Mutational analysis of a minibinder for dihydroorotate dehydrogenase

The target was dihydroorotate dehydrogenase from flowering plants (Mesangiospermae), possibly a single domain of it.

Target sequence: MASEDGVSKAEEFVYRISTANEWEELQKNGSVFGGELDKSSGFIHLSNLHQVQATLQNFFLNTKVDLYLLQIDAKKLGDGLVYEAMDGANSYPHFYGPSRSFSPLPLNAVTKAEKLSILDGRFKCSLLD

Starting minibinder, the initial reference: MYTEEEVRRAYKAGAKELRELIRYAIRTGSKEDLKLLKRIAQELVAEGETDAAYFFAEFLLPQ

Backbone model:
């Protein structure tokens, strides 16, 4: 059983599907504010691992740009990481930044970045098994 | 029923207006409007606007 002083199995990592341009910007600037819908929402949209493959299959099959899956250490996002359910009933991780003040996603929270490929109509990288 | 122009305009207007369109389509049970909203998101994602996918995944995929 996970405890507060141990590793939380379900909450250790959150994920972002990024374009190569977003990943390059993050590396160049040390942080990134995300896209226009992230900005107008006041938070950066993220995913749990279980949500990534469905999101890729539903929205990314025809993408014309290179994609990277970013693995992000939830502990480094701290209190700025909030799990919220919108009208869809399921909760998703949102990064607001400290004190709910919209803040950019920091590079130092990224633990892995892997280029996504498609094999037999499914997205692949080592993070997805 | 929404037109393609209305949906694209909501995307440019931002998250608040886009959520209102999605919420209304869900509340009224309009499958046609939800399909249009999703198709436009897919087109934007294809061009590199990936936050459109995250935005819609929260409304569409859990259900």

All structures and binding changes described here came from computational predictions for each variant, and none was measured.

Design 1. With isoleucine in place of binder Arg19 and asparagine in place of Val45, predicted binding was reduced. Ile19 largely lost the arginine's contact with target Met86. Asn45 still lay against target Phe60, but a polar amide probably suited that ring less well than valine. Either mutation could have been responsible, and neither was kept.

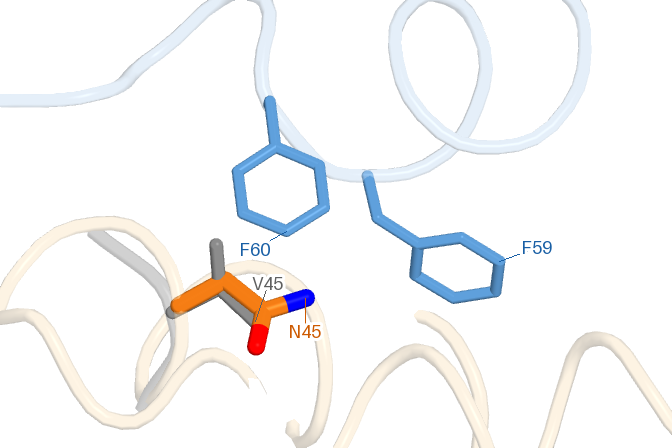
Asparagine in place of Val45 near target Phe59 and Phe60, with the old side chain gray, the new one orange and target residues blue. Throughout, dashed lines are the polar contacts of just the one model drawn; some don't hold up in repeat predictions, and the text doesn't count them.

Design 2. Tyrosine in place of binder Leu18, together with aspartate in place of Leu61, reduced predicted binding. Tyr18 still met target Leu37. In the binder's terminal loop, Asp61 exchanged packing against target Ala54, Thr55 and Asn58 for a hydrogen bond to Asn90, plausibly a poor trade, although its effect was not isolated. The reference stood.

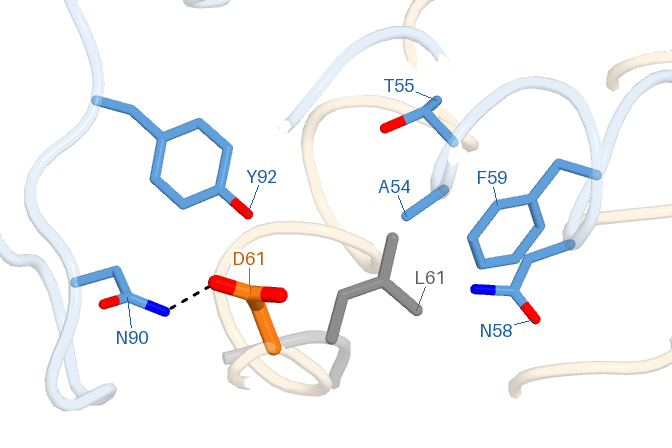
Aspartate in place of Leu61, with target Ala54, Thr55, Asn58, Phe59, Asn90 and Tyr92.

Design 3. Glycine in place of binder Ala46 left predicted binding essentially unchanged. This third-helix position lost its backbone hydrogen bond to target Lys64 and only grazed that loop, suggesting that the bond contributed little. Alanine was retained.

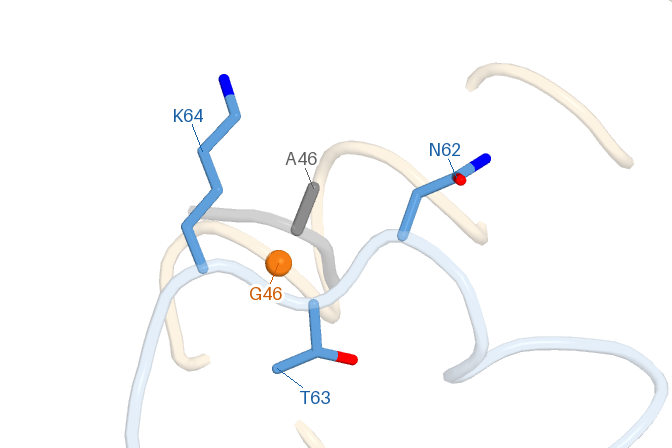
Glycine in place of Ala46, with target Asn62, Thr63 and Lys64.

Design 4. With valine in place of binder Ile26 and glutamate in place of Lys35, predicted binding improved. These positions, in the second and third helices, had no consistent contact with the target before or after, so the contacts did not explain the gain. This design became the reference.

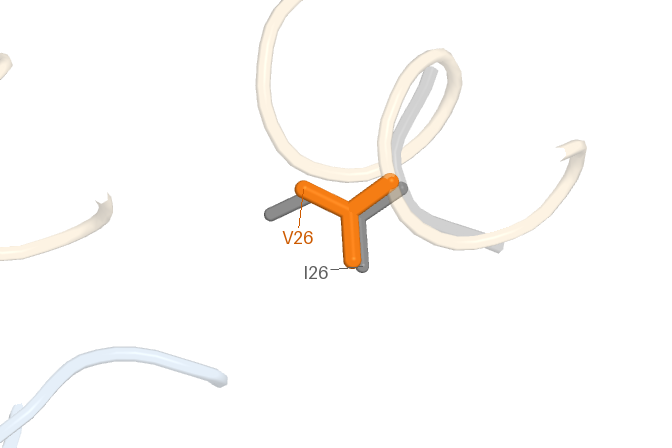
Valine in place of Ile26, with no target residue near enough to show.

Design 5. Leucine in place of Tyr54, in the binder's fourth helix, improved predicted binding. Tyrosine had rested against target Arg16, Ile17 and His45 and hydrogen-bonded to the Ile17 backbone. Leucine gave up that bond and settled against target Ile17 and Phe60, where a smaller aliphatic side chain probably fitted better. Binder Leu61 and Gln63 also gained contacts with target Phe59 and Asn90, respectively. Leu54 joined the reference.

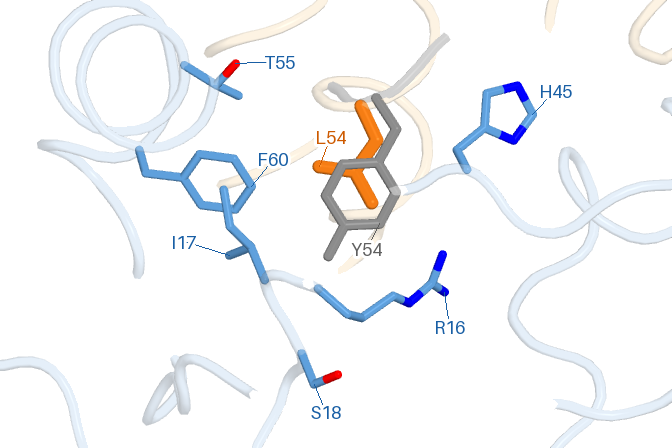
Leucine in place of Tyr54, with target Arg16, Ile17, Ser18, His45, Thr55 and Phe60.

Design 6. Isoleucine in place of binder Val45 and tryptophan in place of Glu58 greatly reduced predicted binding. Ile45 stayed on target Phe60, trading Thr63 for Phe59. Trp58 reached target Phe43, His45 and the Glu84 backbone, but lost glutamate's hydrogen bonds to His94 and the Asn90 backbone. Binder Leu54 also left target Ile17. The bulky indole may have disturbed the fourth helix's fit, though the mutations were not separated. Both were discarded.

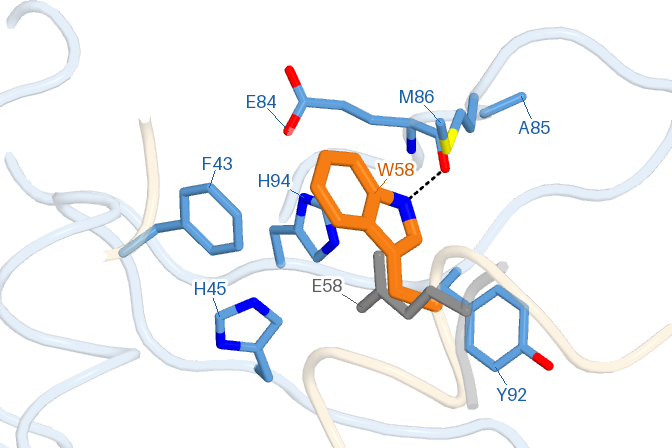
Tryptophan in place of Glu58, with target Phe43, His45, Glu84, Ala85, Met86, Tyr92 and His94.

Design 7. With lysine in place of binder Arg23 and glycine in place of Gln42, predicted binding was about the same. Lys23 formed a salt bridge with target Asp87, whose backbone the arginine had hydrogen-bonded. Gly42 lost a hydrogen bond to the target Asn58 backbone and most contact with Phe59. The changes were either minor or offsetting, and neither was adopted.

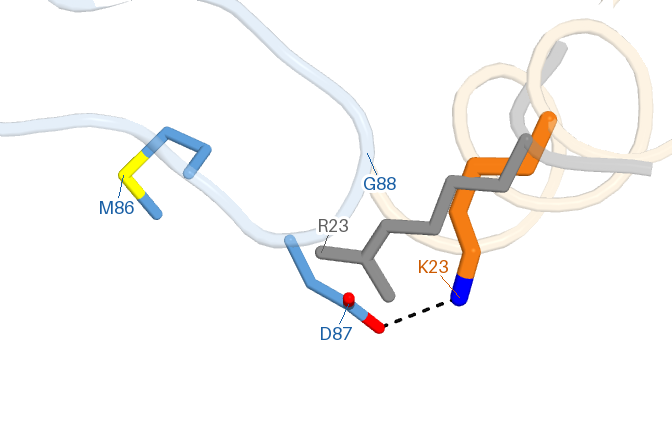
Lysine in place of Arg23, with target Met86, Asp87 and Gly88.

Design 8. Aspartate in place of binder Phe55, with methionine in place of Gln63, caused a large reduction in predicted binding. Asp55 hydrogen-bonded to target His45 but lost the ring's packing against Leu37 and His45, and binder Leu54 lost target Ile17. Met63 kept contact with target Asn90 and added Gln51. Replacing a hydrophobic contact with a charge seemed the likelier cause. The reference was retained.

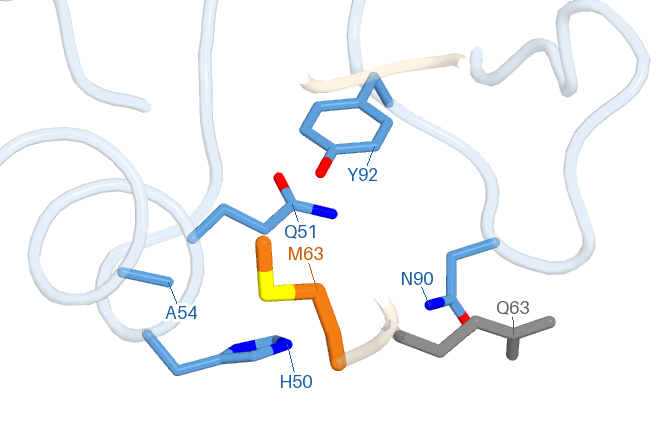
Methionine in place of Gln63, with target His50, Gln51, Ala54, Asn90 and Tyr92.

Design 9. With tryptophan in place of Leu18, in the binder's second helix, predicted binding was reduced. Trp18 still touched target Leu37, but binder Asp51 lost its contact with target Gly35 and its hydrogen bonds to the Glu36 and Leu37 backbone, instead gaining a salt bridge with Arg16. The larger ring probably crowded this site, as tyrosine may have done in design 2. Leucine stayed.

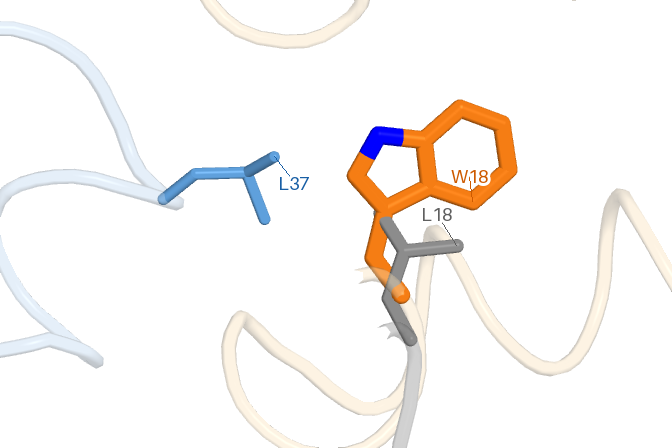
Tryptophan in place of Leu18, beside target Leu37.

Design 10. Valine in place of binder Pro62 and glutamate in place of Gln63 made no appreciable difference to predicted binding. Val62, like proline, only brushed target Asn90, and Glu63 loosened the glutamine's contact with that residue. The binder's tail appeared to contribute little, and the mutations were dropped.

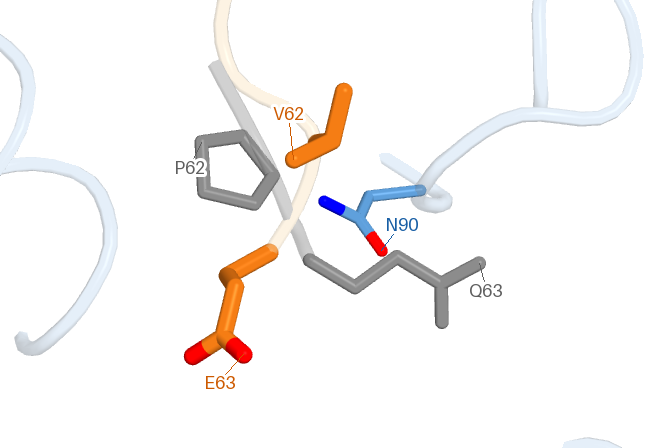
Valine in place of Pro62 and glutamate in place of Gln63, with target Asn90.

Design 11. With tyrosine in place of binder Leu54 and proline in place of Leu61, predicted binding fell. Tyr54 returned to target Arg16 and His45, leaving Ile17 and Phe60. Pro61 lost packing against target Ala54, Thr55, Asn58 and Phe59, along with a backbone hydrogen bond to Asn90. Design 5 suggested that the tyrosine was costly, and the proline may have added to this. Both leucines were kept.

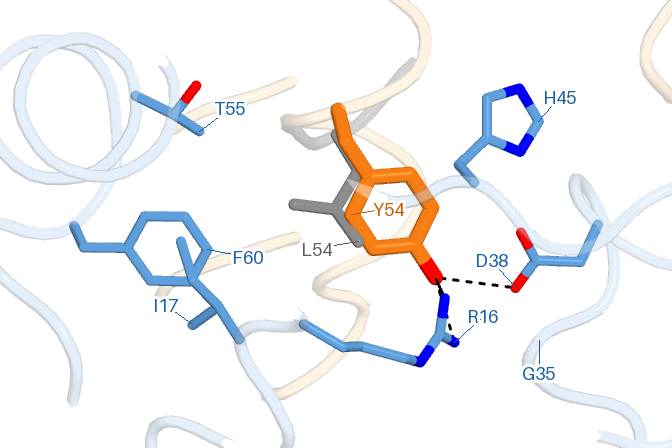
Tyrosine in place of Leu54, with target Arg16, Ile17, Gly35, Asp38, His45, Thr55 and Phe60.

Design 12. Tryptophan in place of binder Phe59 left predicted binding roughly unchanged. It preserved contact with target Gly88 and Ala89, reached Met86 and hydrogen-bonded to the Asp87 backbone. This loop apparently had room for a larger ring without rewarding it. The reference stood.

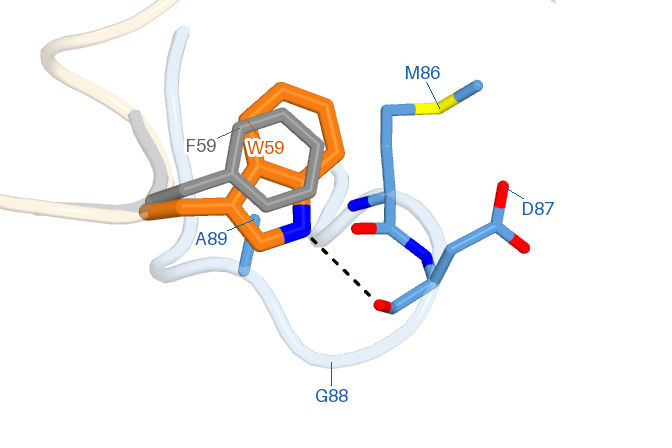
Tryptophan in place of Phe59, with target Met86, Asp87, Gly88 and Ala89.

Design 13. With serine in place of binder Thr50 and tryptophan in place of Phe55, predicted binding was sharply reduced. Ser50, lacking threonine's methyl group, kept contact with target Phe60 but lost Thr19. Trp55 retained target Leu37 and His45, adding contact with Ser41 and a hydrogen bond to His45. These contacts did not readily explain so large a loss, although the indole may have been too bulky. Neither mutation was kept.

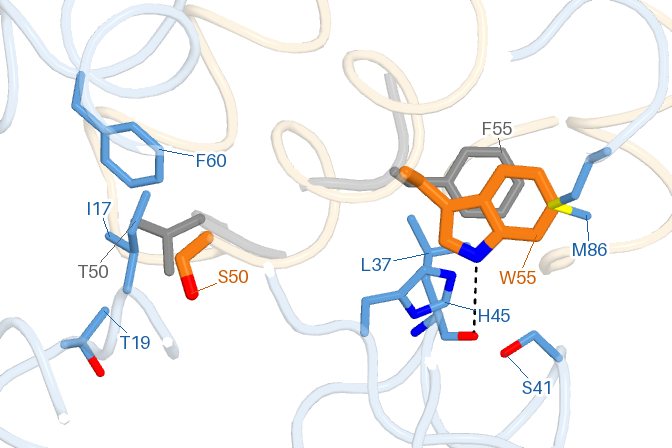
Serine in place of Thr50 and tryptophan in place of Phe55, with target Ile17, Thr19, Leu37, Ser41, His45, Phe60 and Met86.

Design 14. Serine in place of binder Ala57 had no clear effect on predicted binding. Both small side chains sat against target Thr55 and Phe59, and the hydroxyl gained no hydrogen bond to the target. Alanine remained.

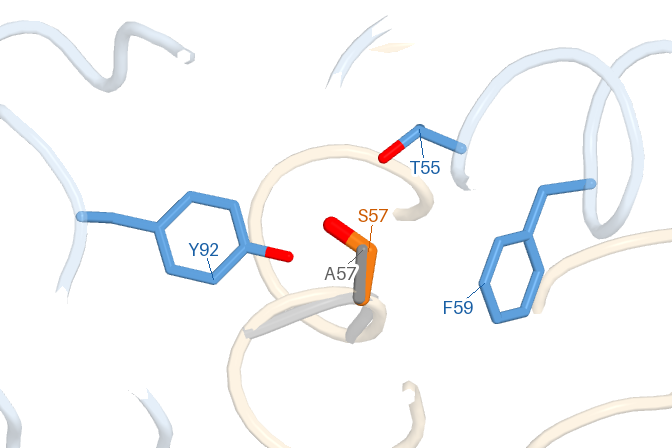
Serine in place of Ala57, with target Thr55, Phe59 and Tyr92.

Design 15. With threonine in place of binder Lys38, predicted binding held steady. The shorter side chain lost the hydrogen bond to target Asn58 and scarcely reached Phe59, implying that these third-helix contacts were dispensable. The mutation was not carried forward.

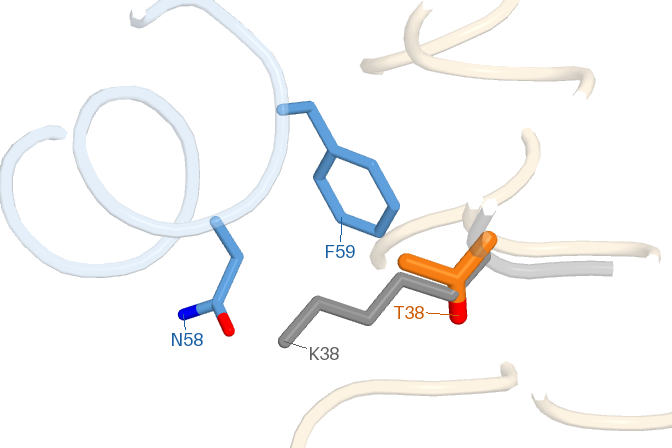
Threonine in place of Lys38, with target Asn58 and Phe59.

Design 16. Lysine in place of binder Ala46 left predicted binding much as it was. Alanine had only skimmed target Asn62 and Lys64, whereas lysine lay against Asn62. Together with design 3, this suggested a permissive position at the interface edge. The reference was kept.

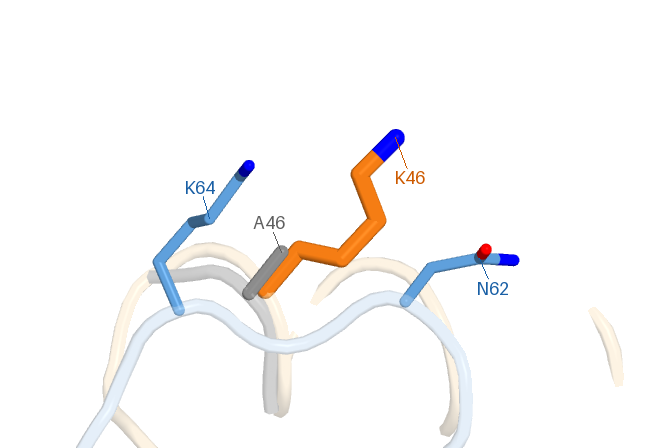
Lysine in place of Ala46, with target Asn62 and Lys64.

Design 17. With lysine in place of binder Leu34 and methionine in place of Phe56, predicted binding was improved. Neither position contacted the target consistently in either design. Binder Asp51 no longer lay close to the like-charged target Asp38, so an indirect relief of repulsion was possible, but neither mutation could be credited alone. This design became the reference.

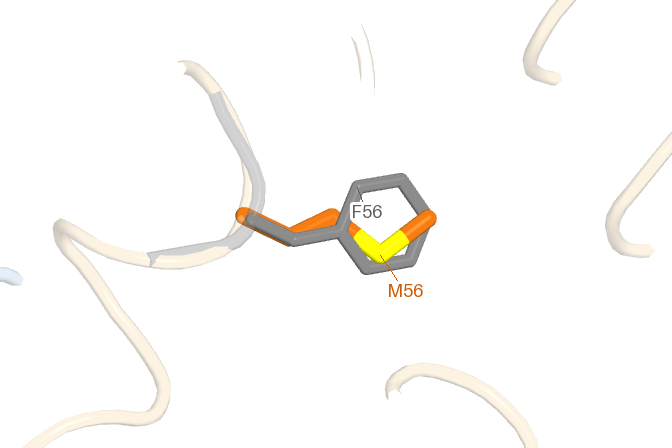
Methionine in place of Phe56, with no target residue near enough to show.

Design 17 was the best overall, with a confidently modelled interface and much better predicted binding than the starting minibinder. It carried Val26, Lys34, Glu35, Leu54 and Met56.

Final sequence: MYTEEEVRRAYKAGAKELRELIRYAVRTGSKEDKELLKRIAQELVAEGETDAALFMAEFLLPQ

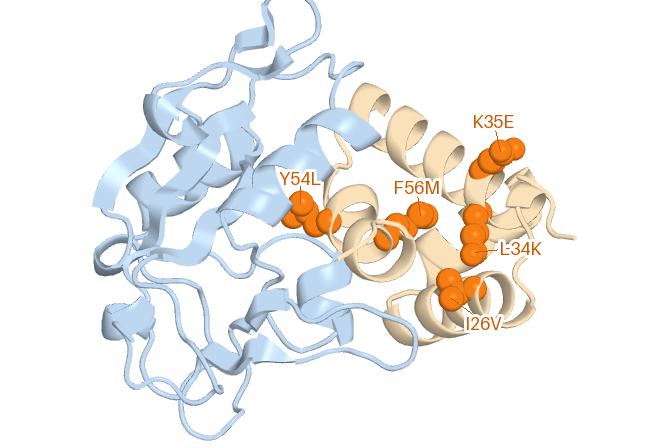
The final complex, with the target pale blue, the binder pale orange and side chains differing from the start as orange spheres.

The predictions favored a binder whose fourth helix and following loop presented well-fitted, mostly hydrophobic side chains. The best-supported preferences were leucine over tyrosine at binder position 54, against target Ile17 and Phe60, and leucine over tryptophan at position 18, against target Leu37. Designs with paired mutations suggested keeping binder Phe55 against target Leu37 and His45, Leu61 against the target helix bearing Ala54 to Phe59, and Val45 and Thr50 against target Phe60. The polar contacts that appeared worth preserving ran from binder Asp51 to the backbone of target Glu36 and Leu37, and from binder Glu58 to target His94.

Binder positions 38, 46, 57 and 59 tolerated the substitutions tried, as did positions 23, 42, 62 and 63 in pairs. Mutations outside the direct interface also improved predicted binding. The predictions disfavored designs with larger aromatic rings at positions 18, 54, 55 or 58, aspartate at 55 or 61, or proline at 61, and new hydrogen bonds did not rescue designs that lost hydrophobic packing.